Designing a minibinder against a Roseivirga cyclic nucleotide-binding domain-containing protein

The starting design is a helical binder of 69 residues. It lays its third helix across a largely hydrophobic face of the target, a cyclic nucleotide-binding domain-containing protein from Roseivirga, with its first helix alongside.

Target sequence: MELLNSIYHKAKLSISAKNELFGIHHRKEIKKGQPLLKLGVKSNHYWIVEEGLLRSFVISPNGDDVTTNFYGTQEIAMEFNGFFLRKNSLEAIESLTDSVVWEVNFEDFSKFMKGNGPFGTWGREWMVNYLVKRQEFYLSGHTDPARDRYEKLLSERPEVIRRSPLKHIASYLGVTDSTLSRLRRHI

Starting binder: NDIFELIDELLEAIKSGDPNFDYEEVAEKVKKFIDDVNASGVDNFFKQELGYQALIIAYLMQAERDDNN

Predicted complex (target, then binder):
Amino acid sequence: MELLNSIYHKAKLSISAKNELFGIHHRKEIKKGQPLLKLGVKSNHYWIVEEGLLRSFVISPNGDDVTTNFYGTQEIAMEFNGFFLRKNSLEAIESLTDSVVWEVNFEDFSKFMKGNGPFGTWGREWMVNYLVKRQEFYLSGHTDPARDRYEKLLSERPEVIRRSPLKHIASYLGVTDSTLSRLRRHI
Amino acid sequence: NDIFELIDELLEAIKSGDPNFDYEEVAEKVKKFIDDVNASGVDNFFKQELGYQALIIAYLMQAERDDNN
């Protein structure tokens, strides 16, 4: 429950609304390598990571596996196109470690939202912050040296560096495995 | 319509609290961008992802405005 408080504390919900919200979160143990969301399937859930590391990824036209994001402790893993717009997922989500997550399904979430208008403001503000960070990530791949992008990842999200296979870090940063190995030796 | 310009317009309107900003118009422009982007390739995935996130935010802002009226 401390995890859920840390996620939602800025929503300033009444005790009753908070209990309702927390009640739609279901704790699940996930095995390393287990898929949470498959490509092309409409996402019916989002997850909060209590322990472990997840990633999202796409398969490029050339068949390459490219990591699009990571989700560690106290982070929300969500595919927005499926969850909010009810469209087929643009990406897949899988665990990289044995993990503990809290799962929320779309129907319960939608019902909660309809009865709790102020929570919508929190959700919108959370999404705005997420969009800003995703835009910065995307643009940095076109403007910033690979070393700077690696150092930022190490500084802000060290669990990714410690717990992810090298190949997924490399594809996330848009560099080759050999380039990433070199960056790791010098930092 | 460059998706980054649309995102910047949306974010500035939210930051400034502009009561006259047309969230429906920006949503339509973002939706057109998404429809026009080819989903092939990782670069287009990221542009499409940003577009969908902006679209959802615009819908939420419009709904928030409607509730306050």

All structures here are computed, and so is every verdict on whether binding rises, falls or holds; nothing is measured. Each step alters the best design so far, called the parent. Substitutions always refer to the binder.

Which way does predicted binding move with I57M? Sharply downward. In the third helix, I57 rests against target M127, V128 and L131. Methionine reaches R124 but leaves L131, which suggests that the compact, branched isoleucine fits this hydrophobic patch better.

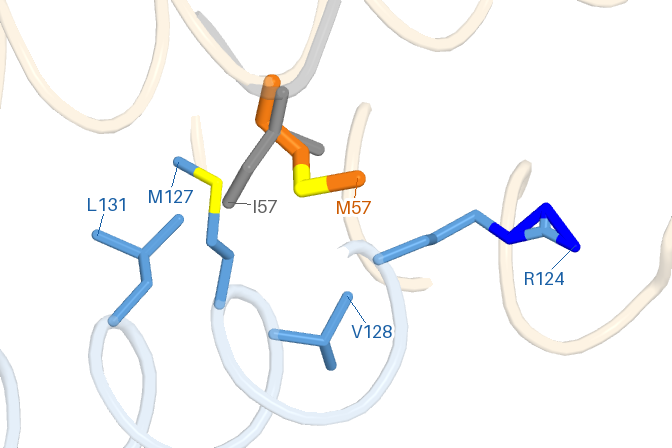
I57M beside target R124, M127, V128 and L131, with the old side chain gray, the new one orange and target residues blue. Each close-up shows one of several predicted models, with close polar atoms joined by dashes; a bond that most other predictions lack is treated as absent in the text.

Are Q48V and Y59M a good idea or a bad one? Neither, as modelled binding holds steady. These third-helix positions only graze target L90 and L85, respectively, before and after, so they probably contribute little.

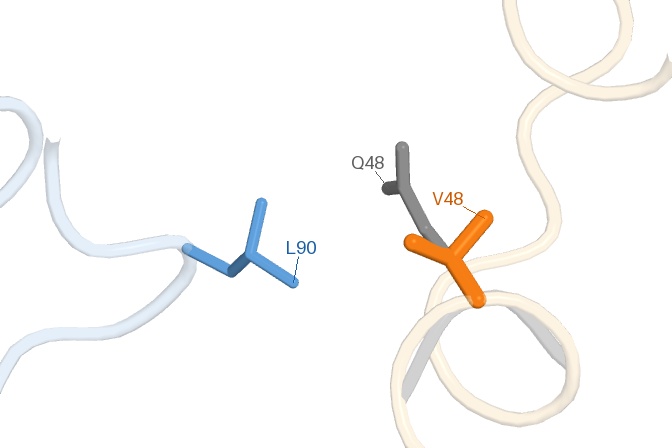
Q48V beside target L90.

What is the net effect of L50T with Q53W? A large predicted loss of binding. Threonine gives up the leucine's packing against target R134, Q135 and Y138 and meets L131 instead. Tryptophan keeps the glutamine's neighbors, target F80, Y130 and L131, and adds W126 and M127. Lost packing at 50 or crowding at 53 could be responsible.

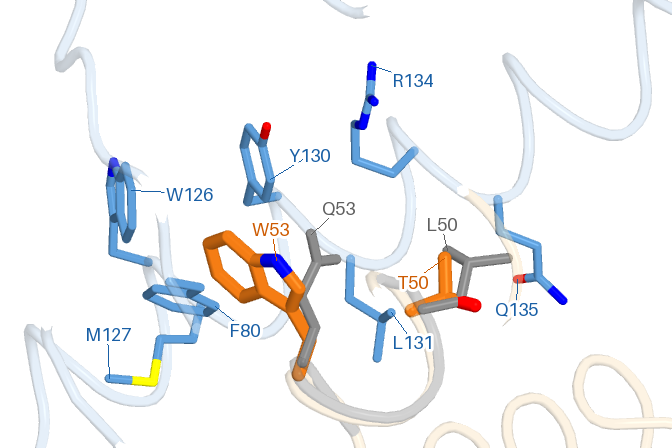
Q53W and L50T among target F80, W126, Y130, L131, R134 and Q135.

Does the variant with F4L and F46N outperform the parent? No, it is predicted to bind far worse. In the first helix, leucine keeps target Q135 and Y138 but loses L139. In the third, asparagine keeps Y138 but loses T68 and F137, and binder D43 no longer hydrogen-bonds to target Y138. The two substitutions cannot be separated here.

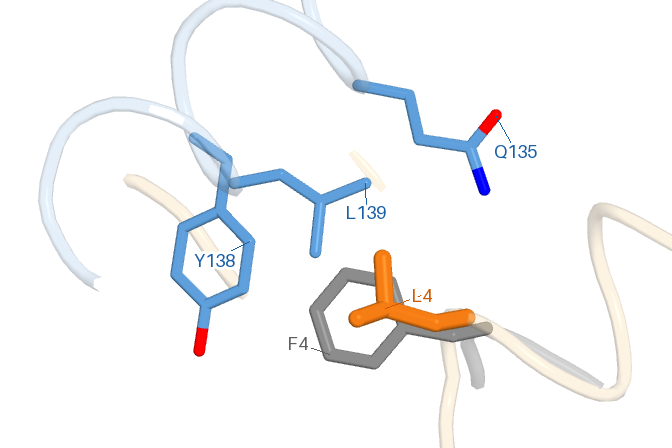
F4L beside target Q135, Y138 and L139.

Where does F4W take computed binding? Downward. Tryptophan lies against the same target residues as phenylalanine, Q135, Y138 and L139, so the contacts do not explain the drop.

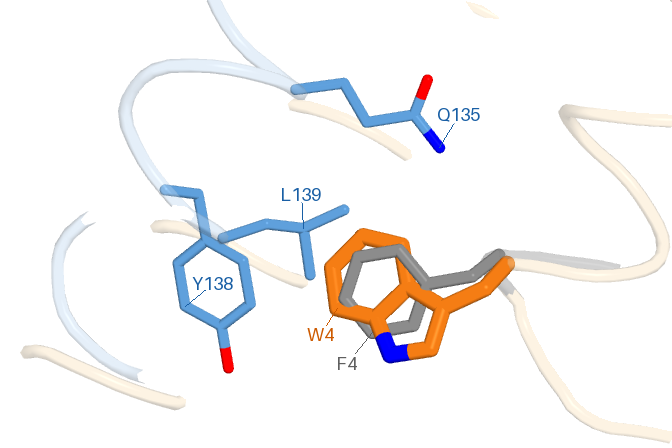
F4W beside target Q135, Y138 and L139.

Is pairing F4W with I56L a good idea or a bad one? A bad one, with a steep fall in predicted binding. The parent's I56 nestles among target F80, F84, L85 and M127, but the variant cannot be placed reliably, so its contacts are unknown. Since F4W alone costs less, the altered branching at 56 probably adds to the damage.

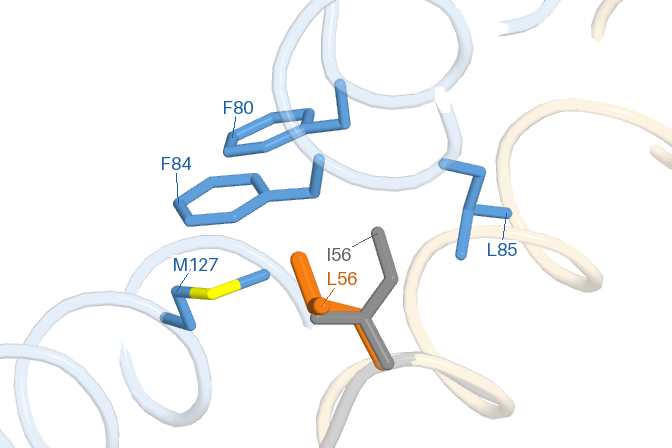
I56L near target F80, F84, L85 and M127, with the variant laid onto the earlier design's pose.

What does Q53L do to binding overall? It brings a predicted gain. Leucine keeps target F80, Y130 and L131 and also packs against R134. A nonpolar side chain of similar size likely suits these greasy surroundings better than an amide, which must shed water to enter. This variant becomes the parent.

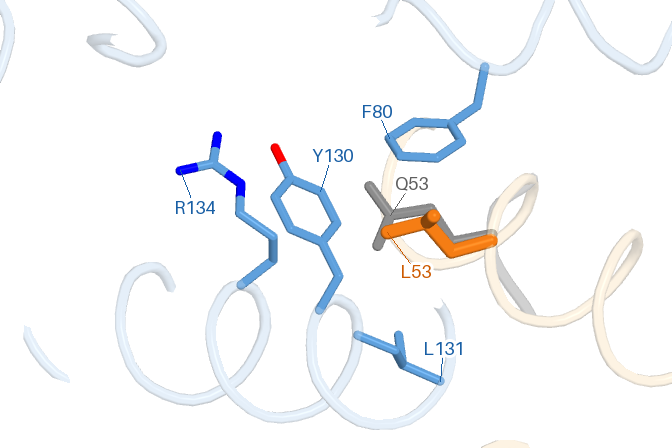
Q53L among target F80, Y130, L131 and R134.

Do I14V and L50E together beat the new parent? No, they fall far behind in modelled binding. Position 14, in the first helix, only brushes target R124 and V128 either way. Glutamate at 50 gains target L131 and a hydrogen bond to the Q135 backbone, but loses R134. Partly burying a charge is the likelier cost, though it is not tested alone.

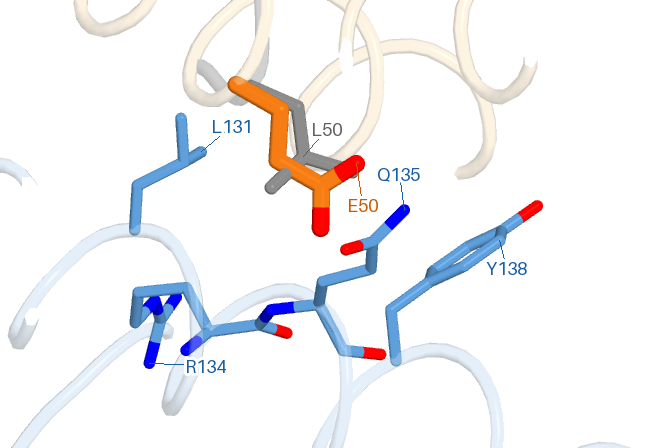
L50E among target L131, R134, Q135 and Y138.

In which direction do F46D and L53W push predicted binding? Down. Aspartate loses target T68 and F137, keeping only Y138. Tryptophan reaches target F84, W126 and M127 but leaves L131 and R134. Either could be the cause, as both polar replacement at 46 and bulk at 53 have accompanied a loss before.

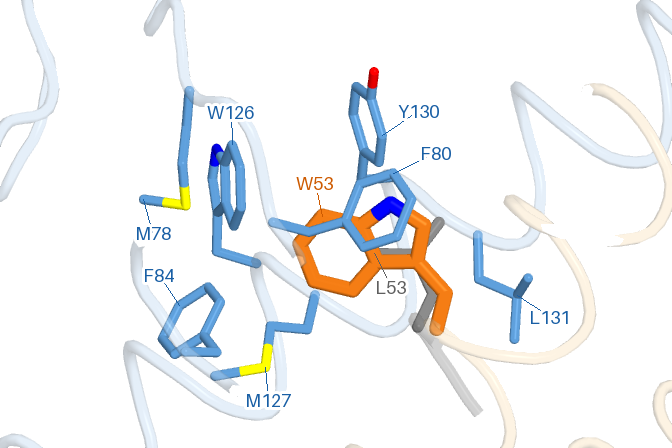
L53W among target F80, F84, W126, M127, Y130 and L131.

Is F4N a good idea or a bad one? Neither, really, since computed binding barely moves. The ring's packing on target Q135, Y138 and L139 gives way to a hydrogen bond with Q135, which binder I7 and D8 now also engage. These contacts may offset the lost ring. The parent keeps F4.

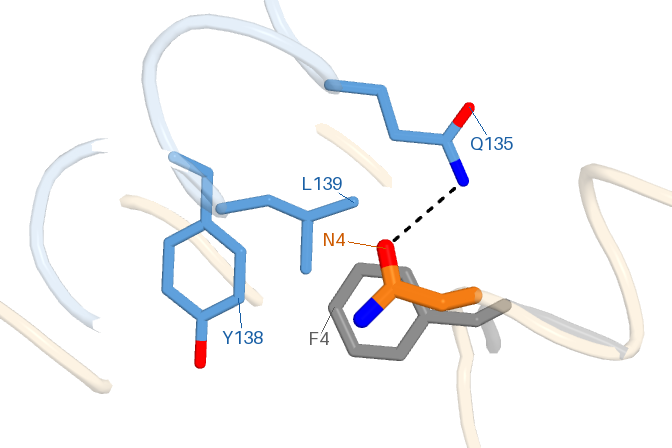
F4N beside target Q135, Y138 and L139.

What is the net result of Y52R with L55M? No real change in predicted binding. In the third helix, arginine meets the same target residues as tyrosine, N81, L85 and L90, perhaps using its hydrocarbon stem in place of the ring. Methionine settles more closely against L85, with no evident benefit to the pair.

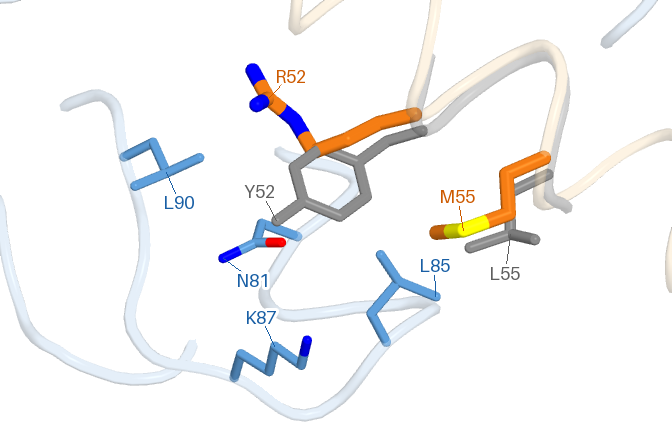
Y52R and L55M near target N81, L85, K87 and L90.

Does F45D outperform the parent? No, its modelled binding is much weaker. F45 reaches from the third helix to target V58, T68, L90 and E91, whereas aspartate only skims V58. Binder V42 and D43 also lose their hold on target V66 and Y138. The ring appears to anchor this end of the helix, and a negative charge near target E91 may make matters worse.

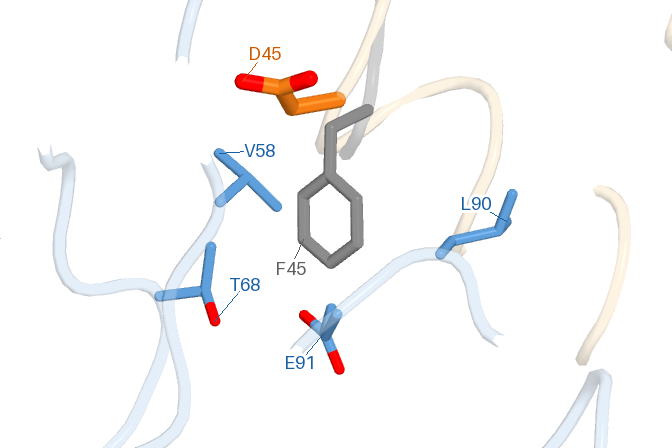
F45D near target V58, T68, L90 and E91.

Which way does predicted binding go with S40T and E64A? It stays flat. Threonine, in a binder loop, leans more closely on target P61. Alanine, late in the third helix, trades a salt bridge with target R124 for simple packing. Either both changes matter little or they cancel.

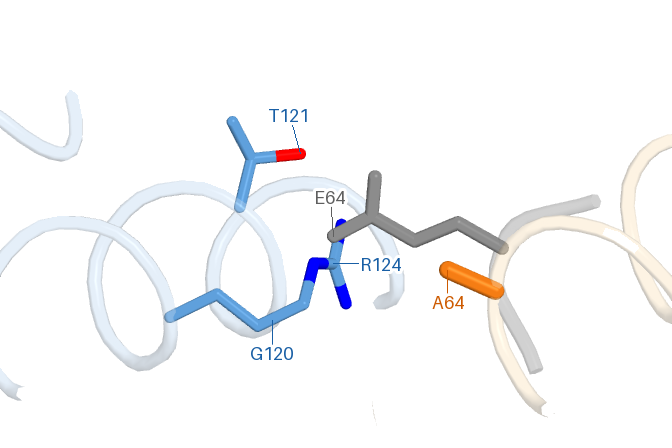
E64A near target G120, T121 and R124.

Is E64S alone a good idea or a bad one? Neither, with expected binding about the same. Serine also touches target R124 without a salt bridge, so that charge pair seems dispensable, perhaps because water competes for it at the edge of the interface.

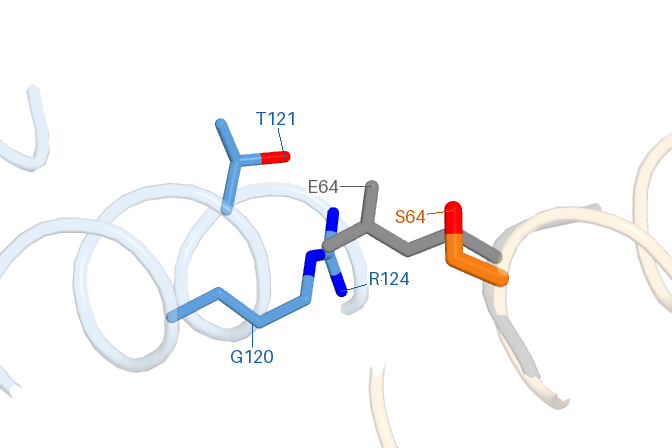
E64S near target G120, T121 and R124.

What do L11R and F45L add up to? A net loss in predicted binding. In the first helix, arginine packs on target V132, which L11 touches only lightly in this parent. Leucine at 45 keeps target V58 but loses T68, L90 and E91. That fits a need for the ring's breadth, although the arginine may share the blame.

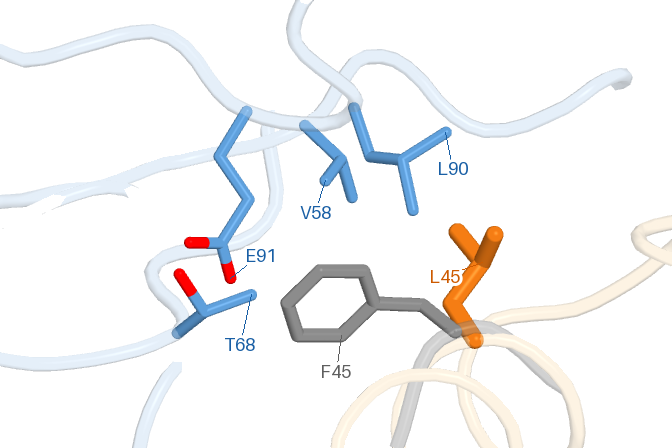
F45L near target V58, T68, L90 and E91.

Does the variant with I56L and M61W outdo the parent? No, it is predicted to bind far less well. I56 sits in its hydrophobic cluster and M61 lies against target R124, but neither replacement keeps a consistent contact with the target. This is another large loss involving I56L, though the bulky tryptophan could also disturb the fit.

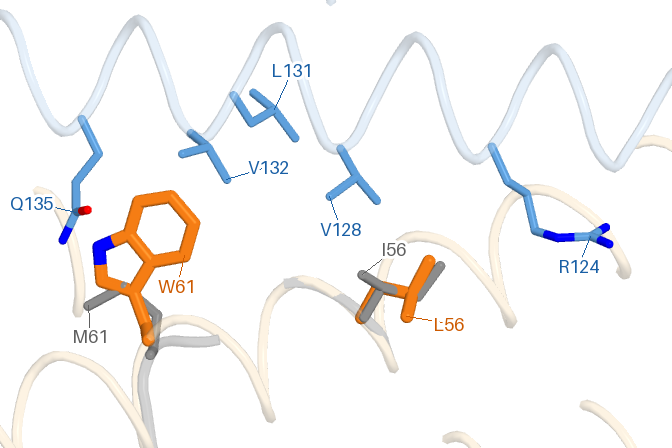
I56L and M61W with target R124, V128, L131, V132 and Q135, the old binder laid onto the new pose.

Where does computed binding head with F4N and Y52I? Upward. Asparagine again hydrogen-bonds to target Q135, supported by binder I7 and D8. Isoleucine keeps target N81, L85 and L90 and adds F80, apparently extending the hydrophobic packing beside binder L53 and I56. Because F4N alone is neutral, Y52I is the likely source of the gain, though the two may cooperate. Both are kept.

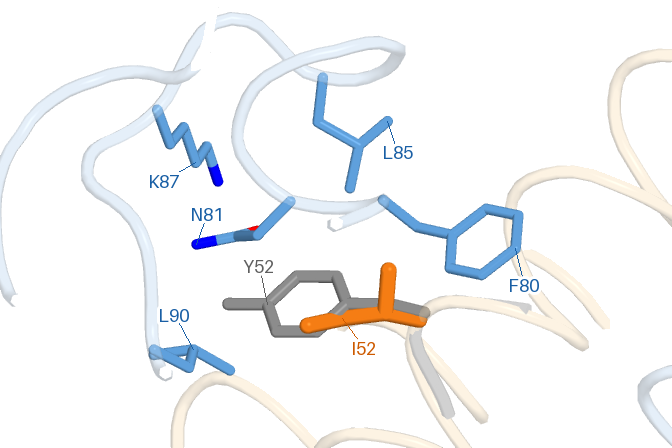
Y52I among target F80, N81, L85 and L90.

The best design overall carries F4N, Y52I and Q53L. It is predicted to bind better than the start, and its interface is modelled with confidence.

Final binder: NDINELIDELLEAIKSGDPNFDYEEVAEKVKKFIDDVNASGVDNFFKQELGILALIIAYLMQAERDDNN

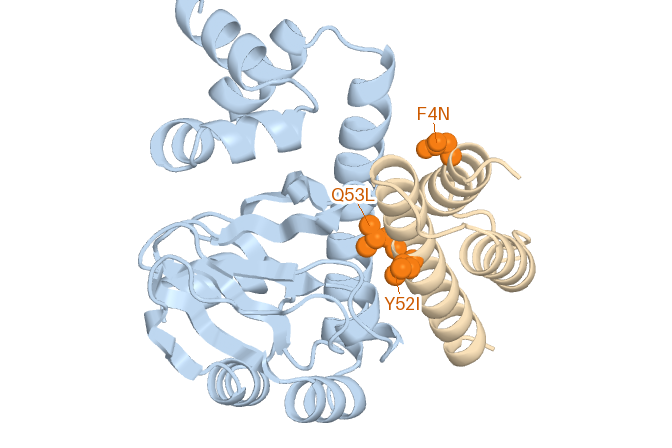
The final complex, with the target pale blue, the binder pale orange and the side chains that differ from the start as orange spheres.

The predictions favor a binder whose third helix presents closely fitting hydrophobic side chains. Medium-sized aliphatic residues at binder positions 52, 53, 56 and 57 cover target F80, F84, L85, M127 and L131, with leucine favored at 53 and isoleucine at the others. Phenylalanine is favored at 45, against target V58, T68 and L90. On evidence from paired substitutions, so are phenylalanine at 46 and leucine at 50, beside target F137 and Y138.

The edges look more forgiving. Binder positions 48, 55, 59 and 64 tolerate the changes tried, and position 4 can either pack with phenylalanine or hydrogen-bond to target Q135 with asparagine. The predictions argue against aspartate at 45, methionine at 57 and tryptophan at 4 and, less directly, against polar residues at 46 and 50, tryptophan at 53 and leucine at 56.